# Shaping a nanobody to a helical face of a Stress responsive A/B Barrel Domain

The site on this actinomycete Stress responsive A/B Barrel Domain poses a mixed chemical problem. Its helices set acidic side chains and an arginine beside alanines, a glycine and larger hydrophobic residues. A binder has to cover the nonpolar surface without stripping water from charges that it cannot pair.

Every structure here is a model, and each rise or fall in binding is computed, with no measurement to confirm it.

Target sequence: MPVAHVVTFTFVPGTPPETIAALSDGLRAVSAACTGIESYHHGGDLGLRPGTADYAIAAVFSDRDALARYLTHPEHLRVNADFGPIIAAKSSAQFAAGHQEQKVGRP

Starting nanobody: QVQLVESGGGLVQAGGSLRLSCAASGIIFSRSVMAWYRQDPGKQRALVARIFFYGSTIYDDSVKGRFTISRDNAKNTVHLQMNSLKPEDTAVYYCNAYDYGNIKEYWGQGTQVTVSS

Here is the predicted structure of the unmutated complex.
């Protein structure tokens, strides 16, 4: 059963853009090192609505074991340790991603 | 090529001070987390102090209040000011960098610190 994993961050005020870029590079490296990732998207908030977080991760894992390997991977632990001090708030949820809305398309 | 070159080690009497320096080249210093580690004879390397490019620092409890880590981004250097030295501070001290621009960890060759009673 595929598992969706969604995380949002709010950064400490005054966090430099180059620090956020380093976080992005670190997350890219973690996703490349892990198996069982069906999709992995992350980035800064686009500012399209008020009251949004500063950054998000939206990923789909093939199963719970793939998510567990990601969460405990040494590179993931390093990123958490190195960037934890700039994260003022974090929210996350995991949910079943077995149903996808089908787009209408004809070959 | 990457180089981390430590200096400032040596022999000092208990209660004295030393200032370790690490000159970095070949890394993206502004995106690197810098640290000092120590290795005691027969033991694995242990974190002494870490300094992040965004200003935060972390110290091992045994050195807090006595050691100060700092960085100079203009000179690509990191320093460890070691005050109130004790014989148990005797170890080889290593400069360490994790460069998020290149996604790679680097180590220096180490500098000996010896504190006599």
């Amino acid at each position: 059963m595929p598992v969706a994993h969604v995380v949002t961050f709010t950064f400490v005020p005054g966090t430099p853009p180059e620090t956020i870029a380093a976080l992005s590079d670190g997350l890219r490296a973690v996703s490349a090192a892990c198996t069982g990732i069906e999709s992995y998207h992350h980035g800064g908030d686009l500012g399209l609505r008020p009251g949004t977080a500063d950054y998000a991760i939206a990923a789909v894992f093939s199963d719970r074991d793939a998510l567990a390997r990601y969460l405990t991977h040494p590179e993931h632990l390093r990123v958490n340790a190195d960037f934890g001090p700039i994260i003022a708030a974090k929210s996350s949820a995991q949910f079943a991603a077995g149903h996808q809305e089908q787009k209408v398309g004809r070959p | 090529q990457v180089q981390l070159v430590e200096s400032g080690g040596g022999l000092v009497q208990a209660g004295g001070s030393l200032r370790l320096s690490c000159a970095a080249s070949g890394i993206i210093f502004s995106r690197s987390v810098m640290a000092w580690y120590r290795q005691d004879p027969g033991k694995q390397r242990a974190l002494v102090a870490r300094i992040f490019f965004y200003g935060s620092t972390i110290y091992d409890d045994s050195v807090k209040g006595r050691f100060t880590i700092s960085r100079d981004n203009a000179k690509n250097t990191v320093h460890l000011q070691m005050n109130s030295l004790k014989p148990e501070d005797t170890a080889v001290y290593y400069c360490n960098a994790y460069d998020y621009g290149n996604i790679k960890e680097y180590w220096g060759q180490g500098t000996q610190v010896t504190v006599s009673s």

Numbering runs sequentially along each chain and follows no antibody scheme. All mutations are in the nanobody, and each step is compared with the running best, initially the starting design.

## 1. Positions 31 and 98

Mutating arginine 31 to tryptophan and tyrosine 98 to alanine is predicted to impair binding severely. In CDR1, Arg31 forms a salt bridge with target Asp25. In CDR3, Tyr98 hydrogen-bonds to target Glu75 and lies against target Arg78. Tryptophan lacks the charge, and alanine has neither ring nor hydroxyl. The variant cannot be placed reliably, so its contacts are unknown and either mutation could be responsible.

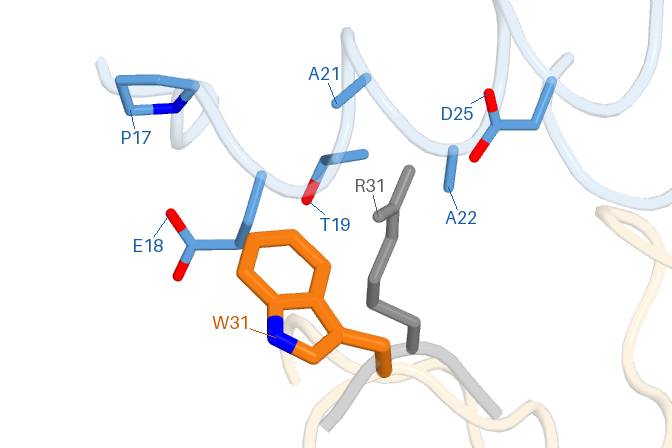
Arginine 31 to tryptophan, overlaid on the earlier pose near target Ala21, Ala22 and Asp25, with the old side chain gray, the new one orange and target residues blue. Throughout, dashed lines are the polar contacts of just the one model drawn; the discussion ignores those that don't recur across predictions.

## 2. Positions 33 and 100

With valine 33 to histidine and tyrosine 100 to valine, predicted affinity decreases sharply. Val33 in CDR1 touches target Asp82. Tyr100 in CDR3 hydrogen-bonds to that aspartate and covers target Ala22, Gly26 and Phe83. No dependable pose emerges, but valine probably cannot span this patch, and histidine may crowd the space at 33.

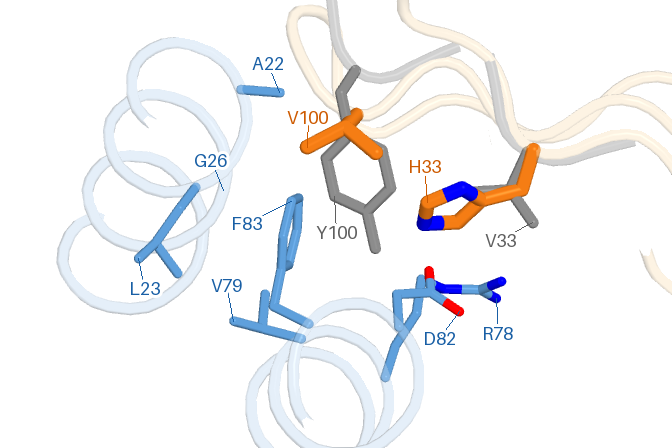
Tyrosine 100 to valine and valine 33 to histidine, overlaid on the earlier pose by target Gly26, Asp82 and Phe83.

## 3. Positions 54 and 100

Tyrosine 54 to threonine, together with tyrosine 100 to lysine, brings a large predicted loss. Tyr54 in CDR2 rests against target Thr19, Pro85 and Ile86 and hydrogen-bonds to the backbone of target Asp82. Threonine is much shorter. Lysine might pair with an acid, yet it lacks the flat face of Tyr100. These are inferences, since the variant's placement is uncertain.

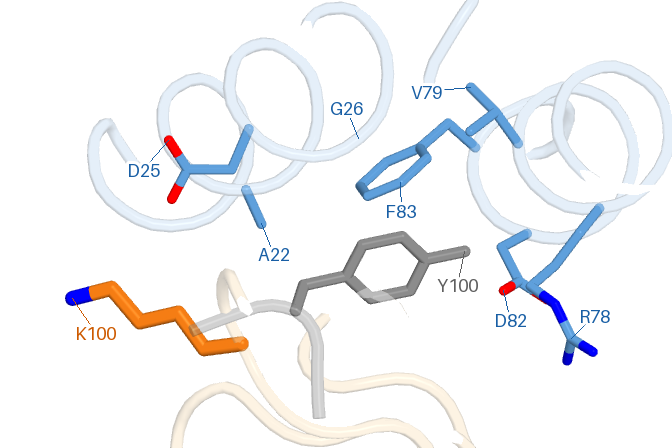
Tyrosine 100 to lysine, overlaid on the earlier pose near target Asp25, Asp82 and Phe83.

## 4. Positions 54 and 103

The variant with tyrosine 54 to phenylalanine and isoleucine 103 to arginine is expected to be a weaker binder. Phenylalanine keeps the ring but drops the hydroxyl, the likely partner of the target's Asp82 backbone. Ile103 in CDR3 lies against target Asp25 and Ala29, where a charged arginine may offer poorer nonpolar cover. No trustworthy model shows what either replacement touches.

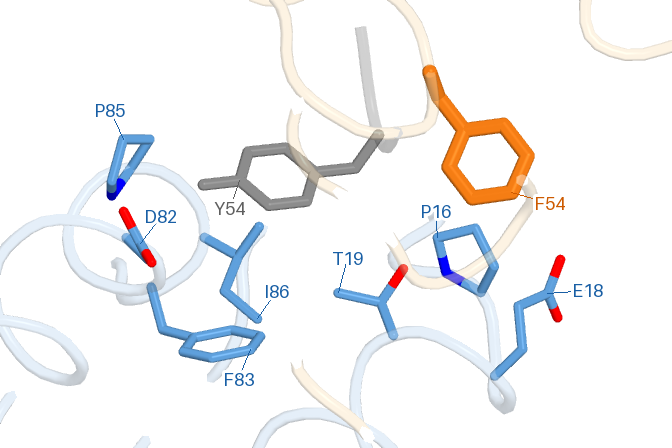
Tyrosine 54 to phenylalanine, overlaid on the earlier pose among target Thr19, Asp82, Pro85 and Ile86.

## 5. Positions 52 and 100

Changing phenylalanine 52 to leucine and tyrosine 100 to lysine is predicted to diminish binding greatly. Phe52 in CDR2 leans on target Asp82, and leucine offers a smaller nonpolar group there. The pose is again unresolved. Lys100 also features in the large predicted loss of step 3, making it the stronger suspect and leaving leucine hard to judge.

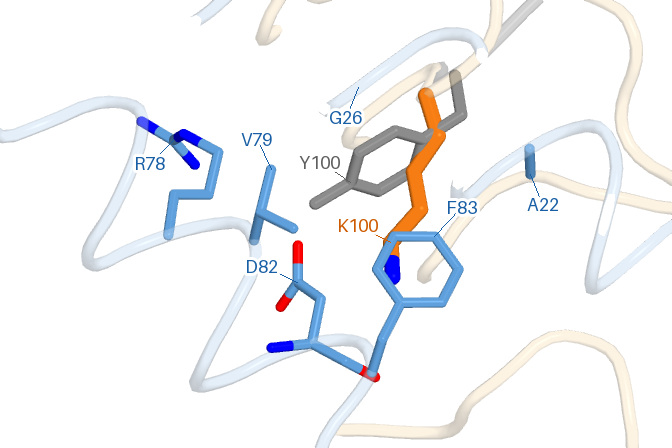
Tyrosine 100 to lysine, overlaid on the earlier pose beside target Ala22, Gly26 and Phe83.

## 6. Positions 56 and 103

Serine 56 to isoleucine and isoleucine 103 to threonine give a predicted loss. Ser56 in CDR2 only grazes target Pro85, and a branched hydrophobic group may fit that edge poorly. Threonine at 103 offers less nonpolar surface to target Ala29. The modelled pose is too doubtful to establish either explanation.

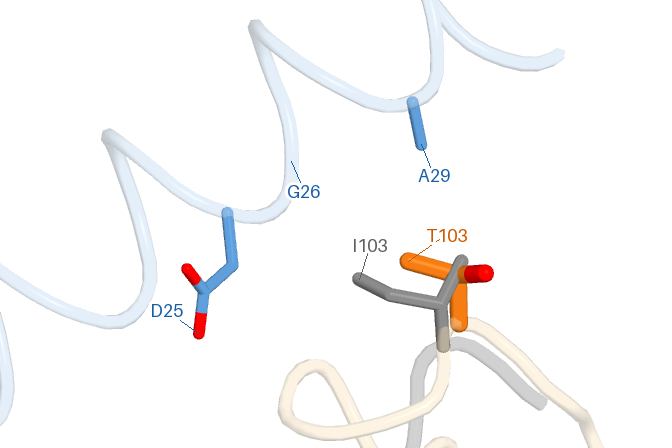
Isoleucine 103 to threonine, with target Asp25, Gly26 and Ala29.

## 7. Positions 31 and 52

With arginine 31 to lysine and phenylalanine 52 to threonine, predicted affinity increases substantially, and this variant becomes the running best. Arg31's salt bridge to target Asp25 gives way to a faint contact from Lys31, and Thr52 only brushes target Asp82, which Phe52 lay against. Meanwhile the nanobody's Ser56 settles onto target Pro85.

Both mutated positions make less contact, so their contacts alone do not explain the gain. Removing a bulky ring beside a carboxylate may let CDR2 seat more comfortably, while lysine keeps a positive charge near Asp25. Neither mutation can be credited separately.

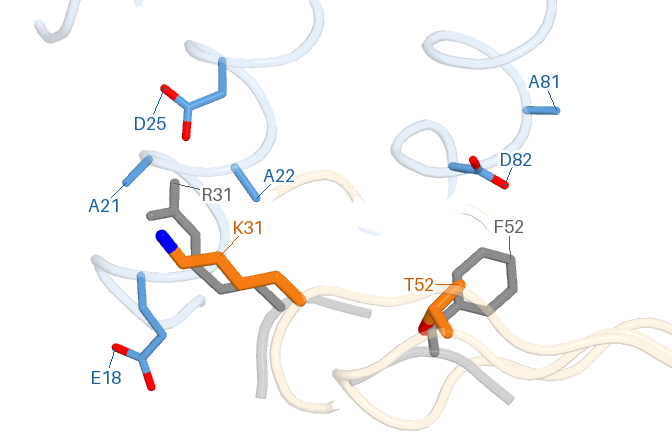
Arginine 31 to lysine and phenylalanine 52 to threonine, with target Ala22, Asp25 and Asp82.

## 8. Positions 98 and 100

Tyrosine 98 to asparagine plus tyrosine 100 to histidine is predicted to impair binding heavily. In the running best, Tyr98 engages target Glu75 and Arg78, while Tyr100 meets target Gly26, Asp82 and Phe83. Both replacements can form hydrogen bonds, but they are shorter and may miss the acids that the tyrosines reach. No credible pose is available to check this.

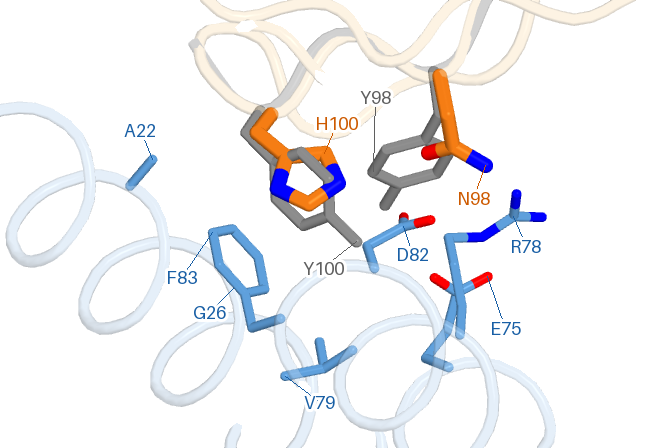
Tyrosine 100 to histidine and tyrosine 98 to asparagine, overlaid on the earlier pose near target Glu75, Arg78 and Asp82.

## 9. Positions 53 and 98

A large predicted loss follows from phenylalanine 53 to asparagine and tyrosine 98 to asparagine. Phe53 in CDR2 covers a mostly nonpolar patch formed by target Thr19, Ala22 and Phe83. A small amide is probably a poor match there, and Asn98 again removes the ring beside target Arg78. The variant's binding geometry remains uncertain.

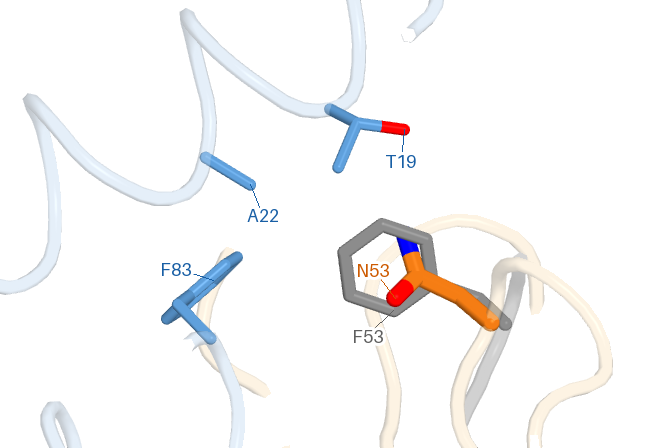
Phenylalanine 53 to asparagine, overlaid on the earlier pose against target Thr19, Ala22 and Phe83.

## 10. Positions 31 and 53

Lysine 31 to glutamate, paired with phenylalanine 53 to asparagine, is expected to make a much weaker binder. Lys31 sits near target Asp25, so glutamate would bring like charges together. Asn53 again gives up hydrophobic cover of target Phe83. Either could account for the result, and the variant has no reliable pose.

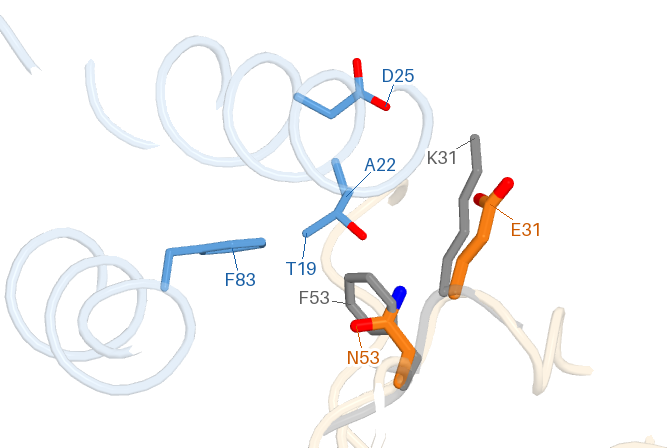
Phenylalanine 53 to asparagine and lysine 31 to glutamate, overlaid on the earlier pose by target Thr19, Asp25 and Phe83.

## 11. Positions 53 and 103

Predicted affinity decreases steeply with phenylalanine 53 to asparagine and isoleucine 103 to arginine. Polar groups replace the hydrophobic side chains that cover target Phe83 and Ala29, and the model cannot settle on a placement. Asn53 now accompanies a large predicted loss with three different partners, which suggests, without isolating it, that it is a liability.

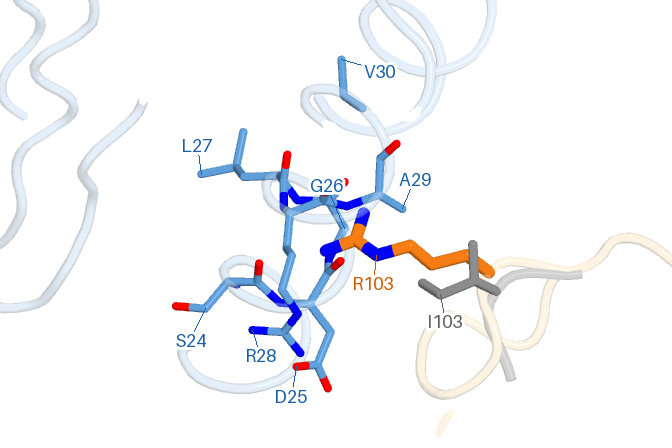
Isoleucine 103 to arginine, overlaid on the earlier pose near target Asp25, Arg28 and Ala29.

## 12. Positions 50 and 103

Arginine 50 to lysine and isoleucine 103 to valine are together predicted to diminish binding. Lys50 in CDR2 preserves Arg50's salt bridge with target Asp82. Val103 still touches target Ala29 but no longer reaches target Asp25. Elsewhere, the nanobody's Lys31 gains a salt bridge to that aspartate, and its Tyr100 meets target Arg78.

These additions do not rescue the design. Valine's shorter reach may be the cost, or lysine may pair with Asp82 less well than arginine's broad guanidinium group.

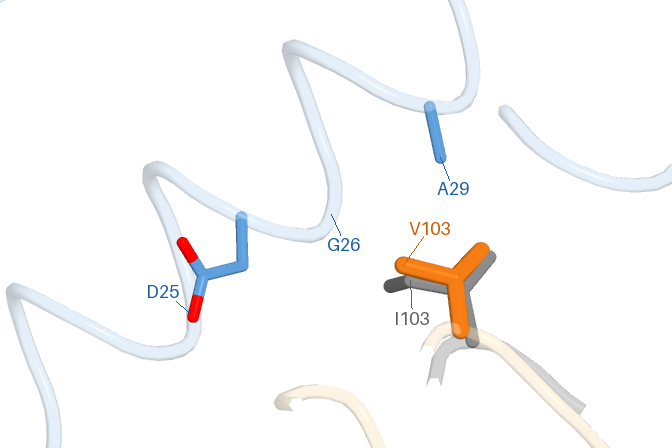
Isoleucine 103 to valine, with target Asp25, Gly26 and Ala29.

## 13. Positions 52 and 56

For threonine 52 to valine and serine 56 to leucine, predicted affinity decreases. Val52, like threonine, only skims target Asp82, and Leu56 retains serine's contact with target Pro85. However, the nanobody's Tyr54 loses its hold on that proline, even as Lys31 gains contact with target Ala22 and a salt bridge to target Asp25.

Leucine may displace the tyrosine, and crowding would also fit the result with Ile56 in step 6. Losing the hydroxyl at 52 could contribute too.

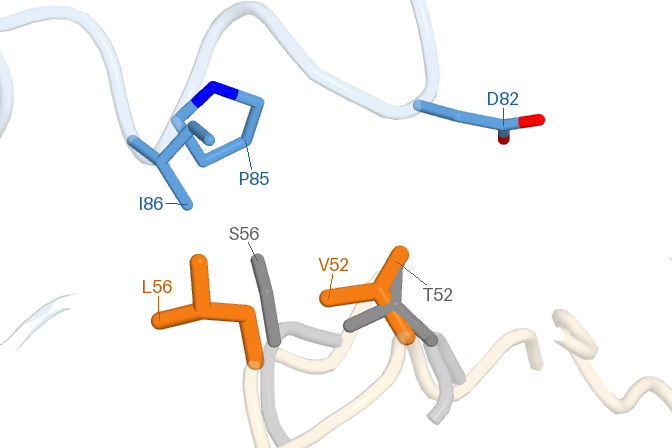
Serine 56 to leucine and threonine 52 to valine, with target Asp82, Pro85 and Ile86.

## 14. Positions 53 and 98

Phenylalanine 53 to serine with tyrosine 98 to glutamine produces a large predicted loss. Serine would leave much of the target's Thr19, Ala22 and Phe83 patch uncovered. Glutamine reaches farther than asparagine toward target Glu75 but still offers no ring to target Arg78. Without a dependable pose, both explanations stay tentative.

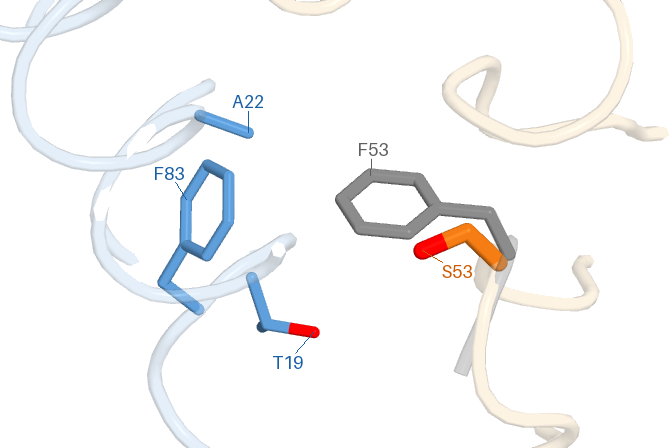
Phenylalanine 53 to serine, overlaid on the earlier pose near target Thr19, Ala22 and Phe83.

## 15. Positions 53 and 101

Phenylalanine 53 to methionine and glycine 101 to serine are predicted to boost binding, and both carry forward into the running best. Met53 keeps contact with target Thr19 and Phe83 but gives up target Ala22. The nanobody's Lys31 now lies along target Ala21 and Ala22 and forms a salt bridge with target Asp25. In CDR3, Ser101 lightly touches that aspartate, where glycine made no lasting contact, while Ile103 loses its contact with it.

Unlike asparagine or serine, methionine keeps position 53 hydrophobic, and its flexibility may leave room for Lys31. Ser101 may also steady its loop. The lysine's salt bridge is unlikely to be the whole explanation, since it also appears in steps 12 and 13.

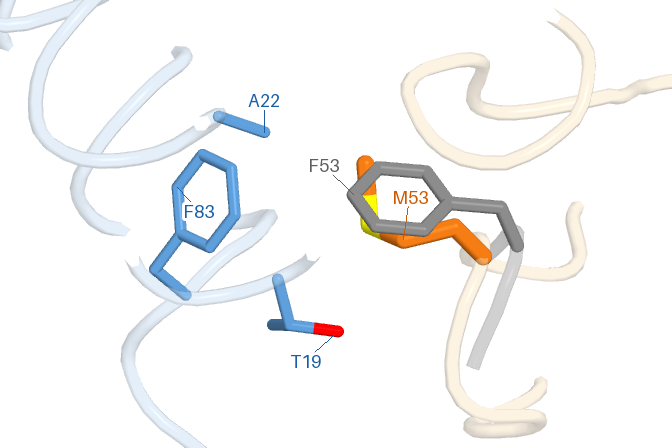
Phenylalanine 53 to methionine, with target Thr19, Ala22 and Phe83.

## 16. Positions 28 and 102

Isoleucine 28 to threonine and asparagine 102 to serine leave predicted affinity essentially unchanged. Neither position 28 in CDR1 nor position 102 in CDR3 holds a persistent contact with the target, before or after, which probably explains the tolerance. The running best is retained.

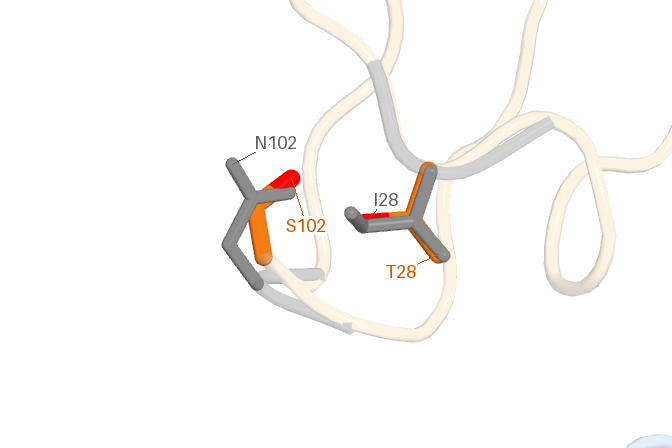
Isoleucine 28 to threonine and asparagine 102 to serine, with no target residue near enough to draw.

## The resulting design

The best design overall comes from step 15 and carries arginine 31 to lysine, phenylalanine 52 to threonine, phenylalanine 53 to methionine and glycine 101 to serine. It is expected to be a much stronger binder than the starting nanobody, and its interface is modelled with confidence.

Final nanobody: QVQLVESGGGLVQAGGSLRLSCAASGIIFSKSVMAWYRQDPGKQRALVARITMYGSTIYDDSVKGRFTISRDNAKNTVHLQMNSLKPEDTAVYYCNAYDYSNIKEYWGQGTQVTVSS

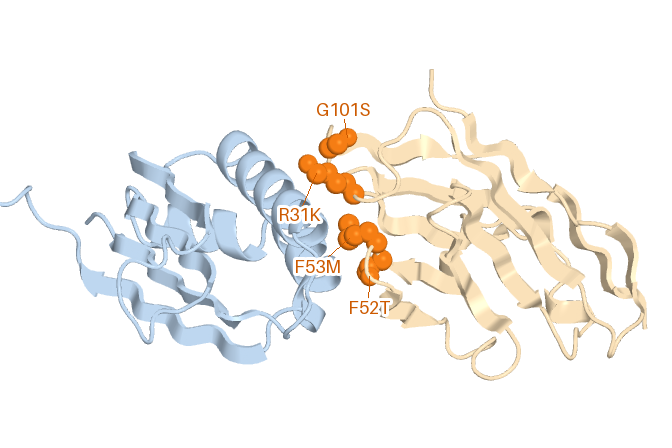
The final complex, with the target pale blue, the nanobody pale orange and side chains that differ from the start shown as orange spheres.

## What this target wants from a binder

The predictions favor an interface built around target Asp82. The nanobody's Arg50 pairs with its charge, Tyr100 hydrogen-bonds to it, Tyr54 hydrogen-bonds to its backbone, and Val33 rests against it. The tyrosines also supply broad cover: Tyr54 over target Thr19, Pro85 and Ile86, and Tyr100 over target Ala22, Gly26, Arg78 and Phe83. Tyr98 adds a hydrogen bond to target Glu75 and a ring against target Arg78. Every variant that replaces one of these tyrosines shows a predicted loss, though always alongside a second mutation.

Around this core, the models favor lysine at nanobody position 31 for target Asp25, a flexible hydrophobic side chain at 53 for target Thr19 and Phe83, and isoleucine at 103 for target Ala29. Small hydroxyl-bearing residues appear to suit 52, 56 and 101.

On the same paired evidence, the predictions argue against tryptophan or an acid at 31, small polar groups at 53, bulky hydrophobic groups at 56, and shorter or charged side chains at 103.